Student: The target is an ABM domain-containing protein from Pseudomonadota: MTAMNVVHMRVKPGKEDDYVRLHQEMDIRSMPGGRNFWLIRSGERSFVVVGEWDSLEAMANARPAMVANLDKLRPLLEDLGGGRGLTEPWSGEVSLHVKP

The starting nanobody, numbered sequentially, is: EVQLLESGGGLVQPGGSLRLSCAASGRTFIRFDMGWFRQAPGKGREFVATISGINGATYYGDSVKGRFTISRDNSKNTAYLQMNSLRAEDTAVYYCAAAPHIALDIDNERQYYYWGQGTQVTVSS

Backbone model:
């Protein structure tokens, strides 16, 4: 069953282009069971990463690779506040997909 | 509506062992990451260990690696923490916690939505 994850991050002032470039350099296509990846710019320094996966198992198996990629981003990231740290994630199986 | 119940705490001598259990309500926990945090008097919560509900992968805090082992039995909706080679600094209230999302920062307590009430572990001669 298709699964997705959503990760909100806030970038330090002036690091936005470096952040986007690091994502372009990441070989996300090498993660088994990964389908599509989107980087959403939701504000000046606010970004949301969206991943689409073959299954929750594929996503869970990719956690070490996702953490390794996040480790490259940490110097560019700002704390989200409220105890959230550098990332705020959501994940799950797709319950409804409406196609045009 | 999700409940976690810890058991297995107690008093033990340095070098001893304890096994903590965390019973979870409901079938939805089979997919949750299940973890343990601990809190010593006057300190914040410290990450101890987490085990994935999806693939069984385990993660440990640096202070417990090699001494503690986390496991789960999905047929019983229960997570376990085997604590070996206990030290005085392991004295704390141990909390079971559950995370519904696959988090990257597994040591961030904010990413765990469900918490037990805690069980006391005391390591003293």
């Amino acid at each position: 069953m298709t699964a997705m994850n959503v990760v909100h991050m806030r970038v330090k002032p002036g690091k936005e282009d470096d952040y986007v470039r690091l994502h372009q350099e990441m070989d996300i296509r090498s993660m088994p069971g990964g389908r599509n990846f989107w980087l959403i710019r939701s504000g000046e320094r606010s970004f949301v990463v969206v991943g689409e996966w073959d299954s929750l198992e594929a996503m869970a198996n990719a956690r070490p690779a996702m953490v390794a990629n996040l480790d490259k981003l940490r110097p560019l990231l700002e704390d989200l506040g409220g105890g959230r740290g550098l990332t705020e994630p959501w994940s799950g199986e797709v319950s409804l997909h409406v196609k045009p | 509506e999700v409940q976690l119940l810890e058991s297995g705490g107690g008093l033990v001598q340095p070098g001893g062992s304890l096994r903590l259990s965390c019973a979870a309500s409901g079938r939805t926990f089979i997919r949750f990451d299940m973890g343990w945090f601990r809190q010593a008097p006057g300190k914040g919560r410290e990450f101890v260990a987490t085990i994935s509900g999806i693939n069984g992968a385990t993660y440990y805090g640096d202070s417990v690696k090699g001494r503690f082992t986390i496991s789960r039995d999905n047929s019983k909706n229960t997570a376990y923490l085997q604590m070996n080679s206990l030290r005085a600094e392991d004295t704390a209230v141990y909390y079971c916690a559950a995370a519904p999302h696959i988090a990257l920062d597994i040591d961030n307590e904010r990413q765990y939505y469900y918490w037990g009430q805690g069980t006391q572990v005391t390591v003293s001669s």

Tutor: Every structure and outcome here is a computed prediction, with nothing measured in a lab.

Student: What do the binder edits N55H, Y59S, H101F and Y113F do together?

Tutor: Predicted affinity is far lower. In CDR2, N55 originally hydrogen-bonds to target N61, and Y59 rests against target R63. In CDR3, H101 touches target W90 and bonds to the S91 backbone, while Y113 only grazes W90. The variant has no reliable pose, and no single edit can be blamed.

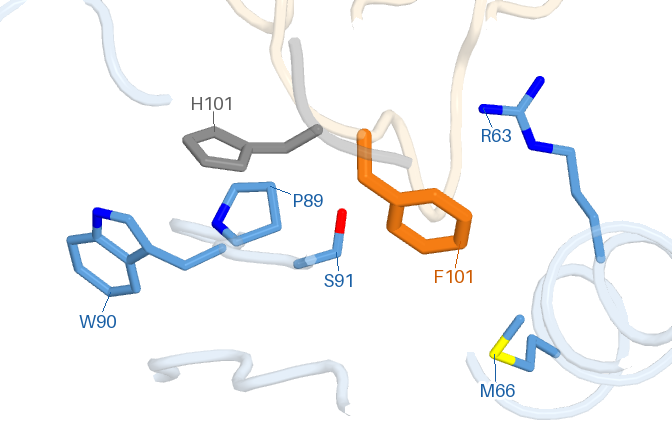
H101F near target P89, W90 and S91, with the old side chain gray, the new orange and the target blue. Dashes in these pictures mark polar contacts in a single prediction; the text follows the consensus of the predictions, so the two can differ.

Student: And N55Q alone?

Tutor: It ranks far lower, with no dependable placement. Glutamine keeps the amide but adds a carbon, so the bond to target N61 may need asparagine's shorter reach.

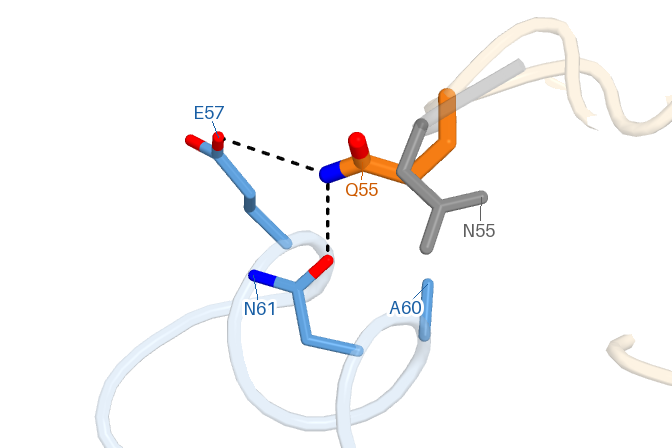
N55Q beside target E57, A60 and N61.

Student: What about I54S, I102T, L104S and I106L?

Tutor: The modelled interaction gets much weaker. Binder I54 covers target L56, E57 and A60; I102 meets M59 and A60; L104 meets M66, V67 and L70; and I106 leans on R63. Three edits put small polar groups against these helices, plausibly sacrificing hydrophobic burial, though the new pose is uncertain.

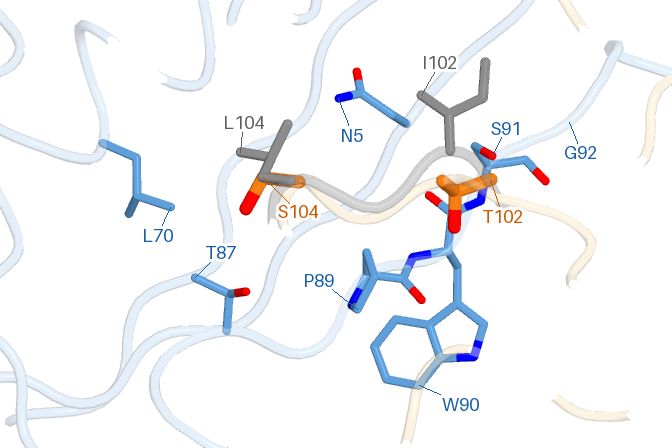
I102T and L104S, overlaid on the earlier pose, near target L70, P89 and S91.

Student: How do D33N, S52T, N108T and Q111T fare?

Tutor: This is a much poorer predicted binder, without a trustworthy pose. D33N removes the charge that pairs with target R63, while S52 only brushes target A60. Binder N108 and Q111 bond to the target backbone at R84 and T87, which threonines may be too short to reach.

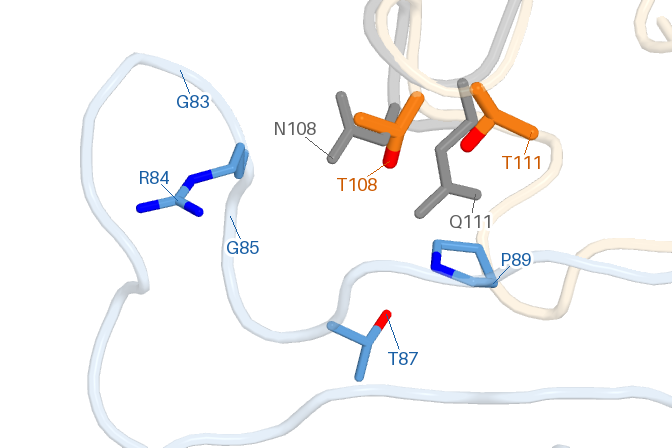
N108T and Q111T near target R84, T87 and P89.

Student: What happens with H101F and L104Q?

Tutor: Predicted affinity decreases. F101 lies against target P89, W90 and S91, but cannot make histidine's side-chain hydrogen bond. Q104 retains target M66 and L70 but loses V67, and brings an amide to a greasy patch. Either could hurt.

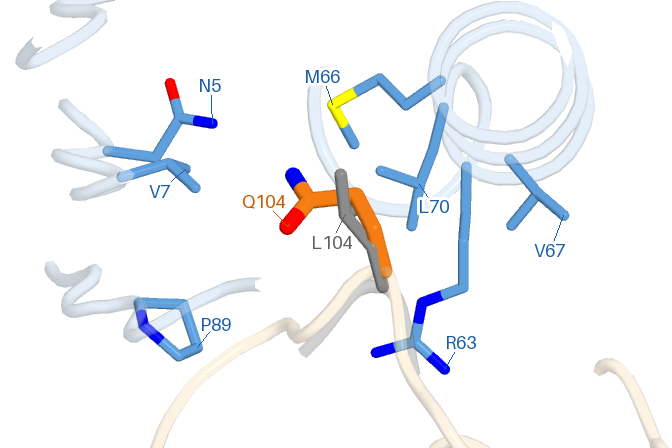
L104Q among target M66, V67 and L70.

Student: And N108K?

Tutor: Predicted affinity increases, making this the working design. Position 108 trades its bond to the target R84 backbone for packing along R84 and G85. Binder D105 gains bonds to the target's L86 and T87 backbone, and H101 reaches P89, though A103 loses its backbone bond to R63. Lysine's long chain may seat CDR3 better against the target loop.

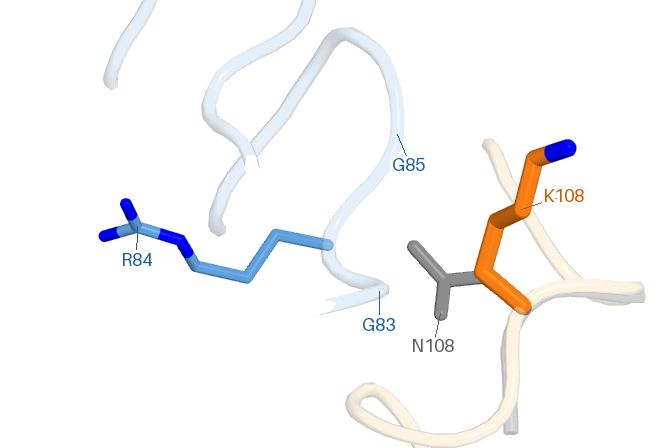
N108K alongside target G83, R84 and G85.

Student: What does I102F do on that background?

Tutor: It ranks lower. The ring keeps isoleucine's contacts, including the backbone bond to target S91, and adds R63 and M66. Binder A103 regains its R63 bond, but the new contacts of D105 and H101 vanish. The extra bulk may shift its neighbours.

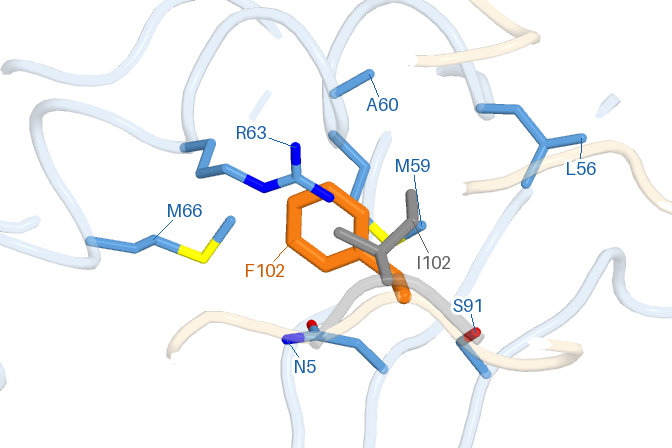
I102F near target M59, A60, R63 and M66.

Student: And L104F?

Tutor: The modelled interaction gets weaker. The ring reaches target V7 and P89 but leaves V67. Despite new bonds to target R63, the binder loses two salt bridges, R31 to target E93 and D33 to R63, plus H101's bond to S91. Leucine seems to fit with less disturbance.

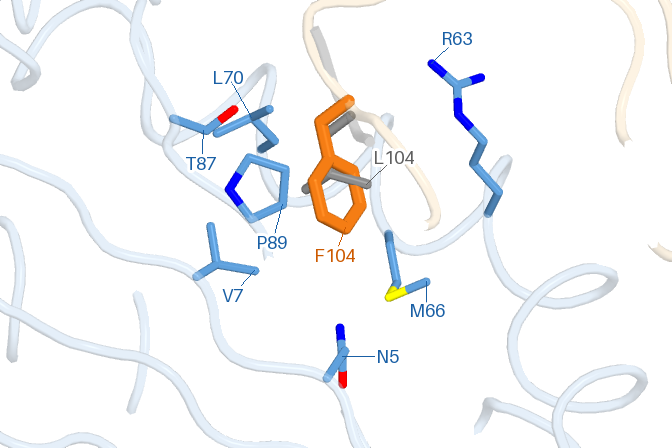
L104F among target V7, M66, L70 and P89.

Student: What about I102F with A103S?

Tutor: Predicted affinity is lower. F102 again adds target R63 and M66, and position 103 goes from grazing R63 to bonding with it through the binder's backbone. However, K108 loses target R84 and G85, and D105 loses L86, suggesting a looser hold on the target loop.

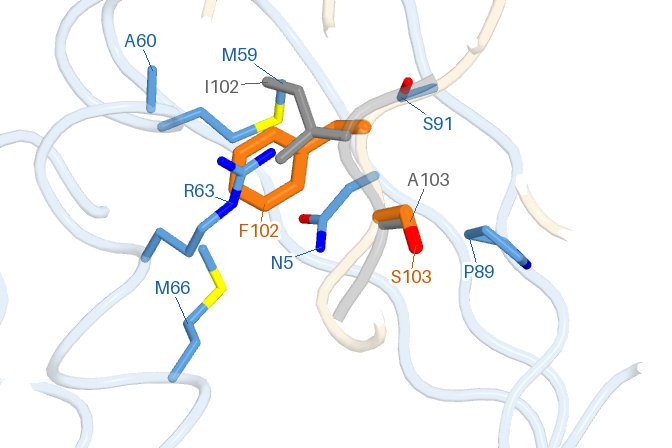
I102F and A103S near target R63, M66 and P89.

Student: How about R31Q, I102N, A103M and D105Y?

Tutor: The variant ranks far lower and cannot be placed reliably. The edits remove the charges pairing binder R31, in CDR1, with target E93 and D105 with target R74. They also make hydrophobic position 102 polar and enlarge 103. Any of these might contribute.

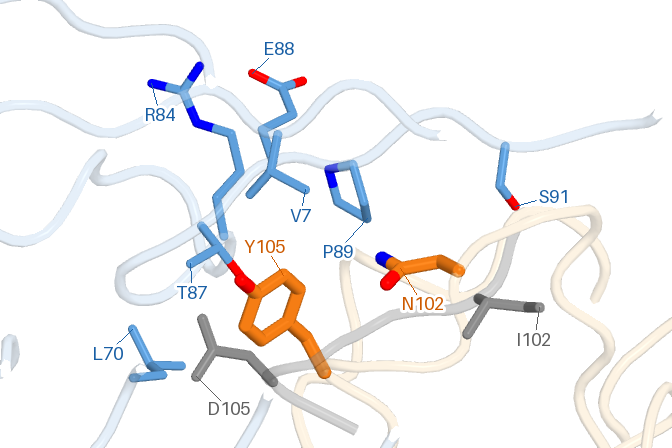
D105Y and I102N, overlaid on the earlier pose, near target L70, T87 and S91.

Student: And H101S with D105L?

Tutor: Predicted affinity decreases sharply, and the pose is unresolved. Serine lacks the ring that lies on target P89 and W90. Leucine cannot reproduce aspartate's salt bridge to R74 or its side-chain hydrogen bonds around L86 and T87.

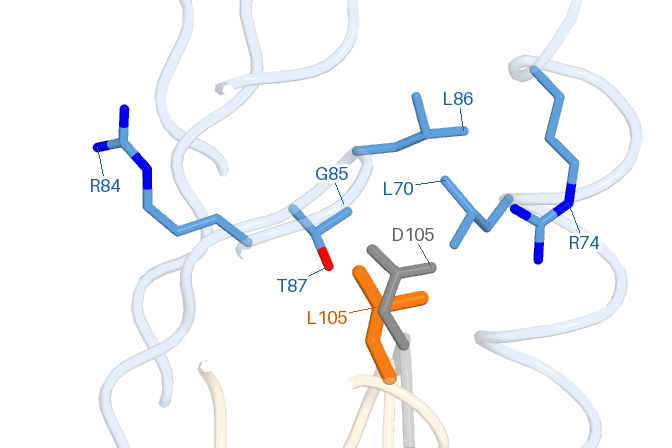
D105L, overlaid on the earlier pose, near target R74, L86 and T87.

Student: What comes of A103S with D105E?

Tutor: This is a better predicted binder and becomes the working design. E105 preserves aspartate's salt bridge and hydrogen bonds while adding packing on target L70, G85 and L86. S103 bonds through its backbone to target R63, and binder R110 gains a bond to G82, although L104 loses L70. Glutamate's length plausibly helps, but neither edit is isolated.

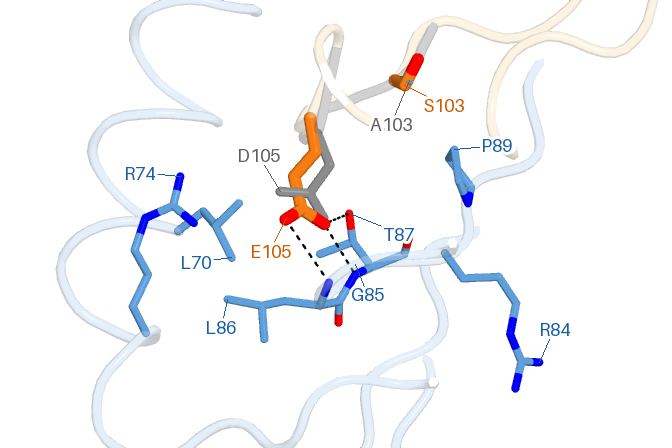
D105E and A103S near target L70, R74, L86 and T87.

Student: What does I102F do in this setting?

Tutor: Predicted affinity is lower. The ring adds target R63 and M66, and binder E105 picks up T87, but K108 loses R84. Again, gains at the helix may come at the target loop's expense.

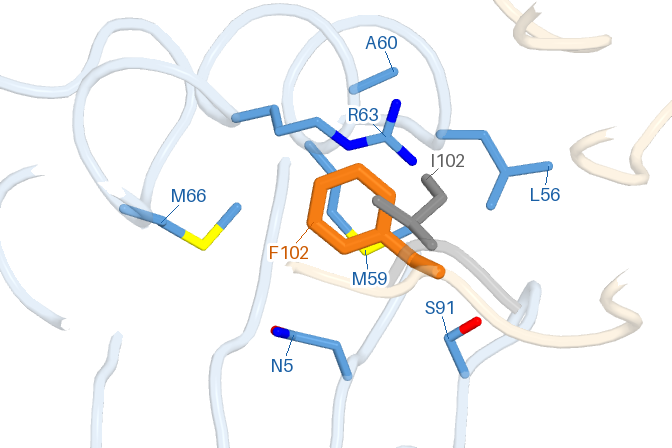
I102F beside target M59, R63, M66 and S91.

Student: And I102F with E109P, R110G and Y113N?

Tutor: The modelled interaction gets stronger, so all four carry into the working design. F102 makes its broader contacts, P109 still just skims target G83, and N113 drifts clear of W90. G110 exchanges arginine's contacts with target G82 through R84 for a backbone-to-backbone bond with G83. Binder L104 regains L70 and bonds to R63, while D33 loses its salt bridge and N55 a bond to A60. Since I102F alone ranks lower, the other edits matter; perhaps proline and glycine reshape CDR3 to accommodate the ring.

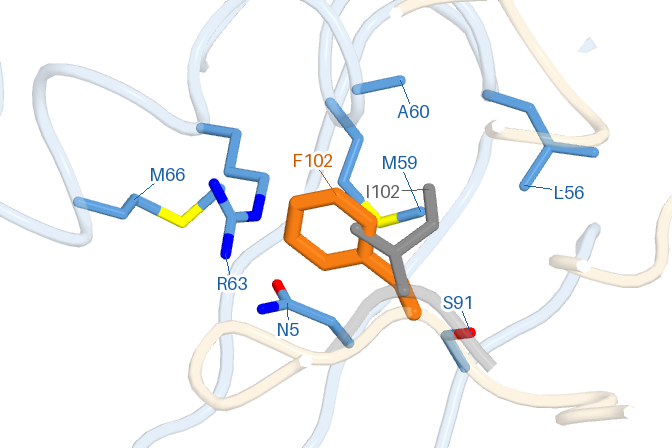
I102F with target M59, A60, R63 and M66.

Student: What about F32H?

Tutor: Predicted affinity is essentially unchanged, and the working design keeps F32. Neither side chain at this CDR1 position touches the target consistently, and binder I54's loss of target E57 appears to matter little.

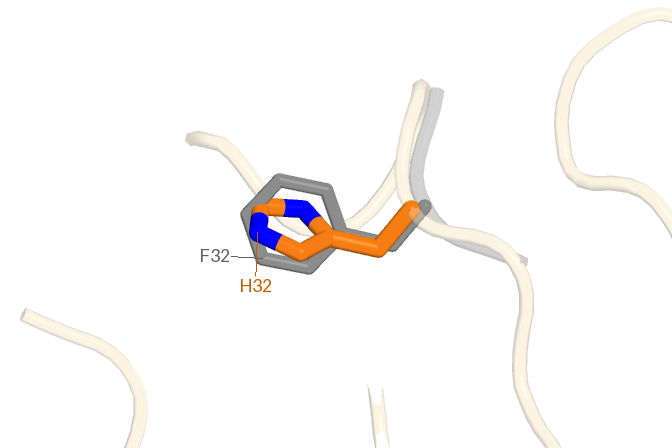
F32H, with no target residue close enough to draw.

Student: And F102I with S103F?

Tutor: This is a poorer predicted binder. I102 gives up target R63 and M66, while F103 keeps the backbone bond to R63 and adds P89. Binder R31 loses target L56 and E93, and H101 loses its S91 bond. A bulky 103 may displace them, but the two edits cannot be separated.

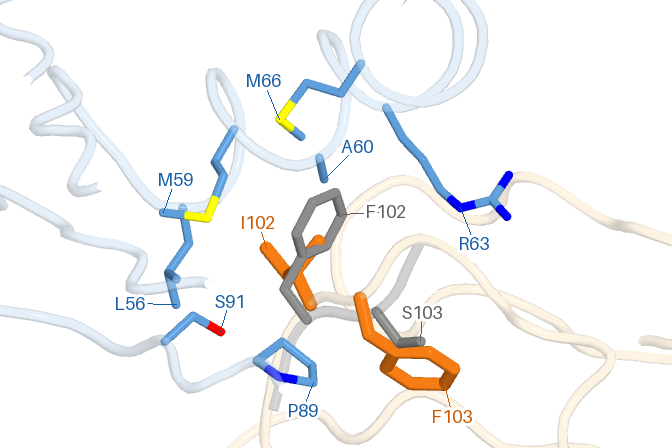
F102I and S103F near target R63, M66 and P89.

Student: Which design ranks highest overall?

Tutor: The one carrying I102F, A103S, D105E, N108K, E109P, R110G and Y113N, all in CDR3. It ranks far higher than the start, with a confidently predicted interface.

Its sequence is: EVQLLESGGGLVQPGGSLRLSCAASGRTFIRFDMGWFRQAPGKGREFVATISGINGATYYGDSVKGRFTISRDNSKNTAYLQMNSLRAEDTAVYYCAAAPHFSLEIDKPGQYNYWGQGTQVTVSS

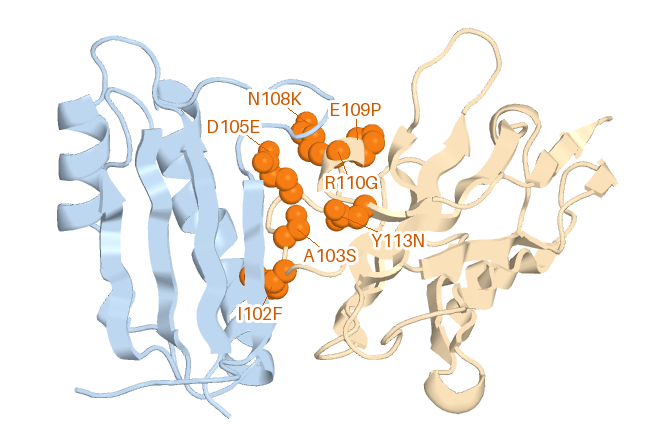
The final complex, with the target pale blue, the binder pale orange and changed side chains as orange spheres.

Student: So what does this target want from a binder?

Tutor: The predictions favor hydrophobic side chains against its helices: binder I54 on L56 and A60, L104 on M66, V67 and L70, and isoleucine or phenylalanine at 102 on M59. Phenylalanine there ranks higher only alongside the edits at 109, 110 and 113. Binder Y59 and I106 rest on target R63, beside a small residue at 103.

Around that core, they favor matched polar partners: binder R31 for target E93, N55 for N61, H101 for W90 and S91, and an acid at 105, glutamate in the best design, for R74 and T87. Binder K108, G110 and Q111 hold the target loop from G83 to T87.

They disfavor glutamine at binder position 55 and phenylalanine at 104. With less certainty, because the edits come in groups, they also argue against a polar 102 or 104, a bulky 103, and losing H101 or the charge at 105. Added contacts at one position are worth having only when the rest of the interface can accommodate them.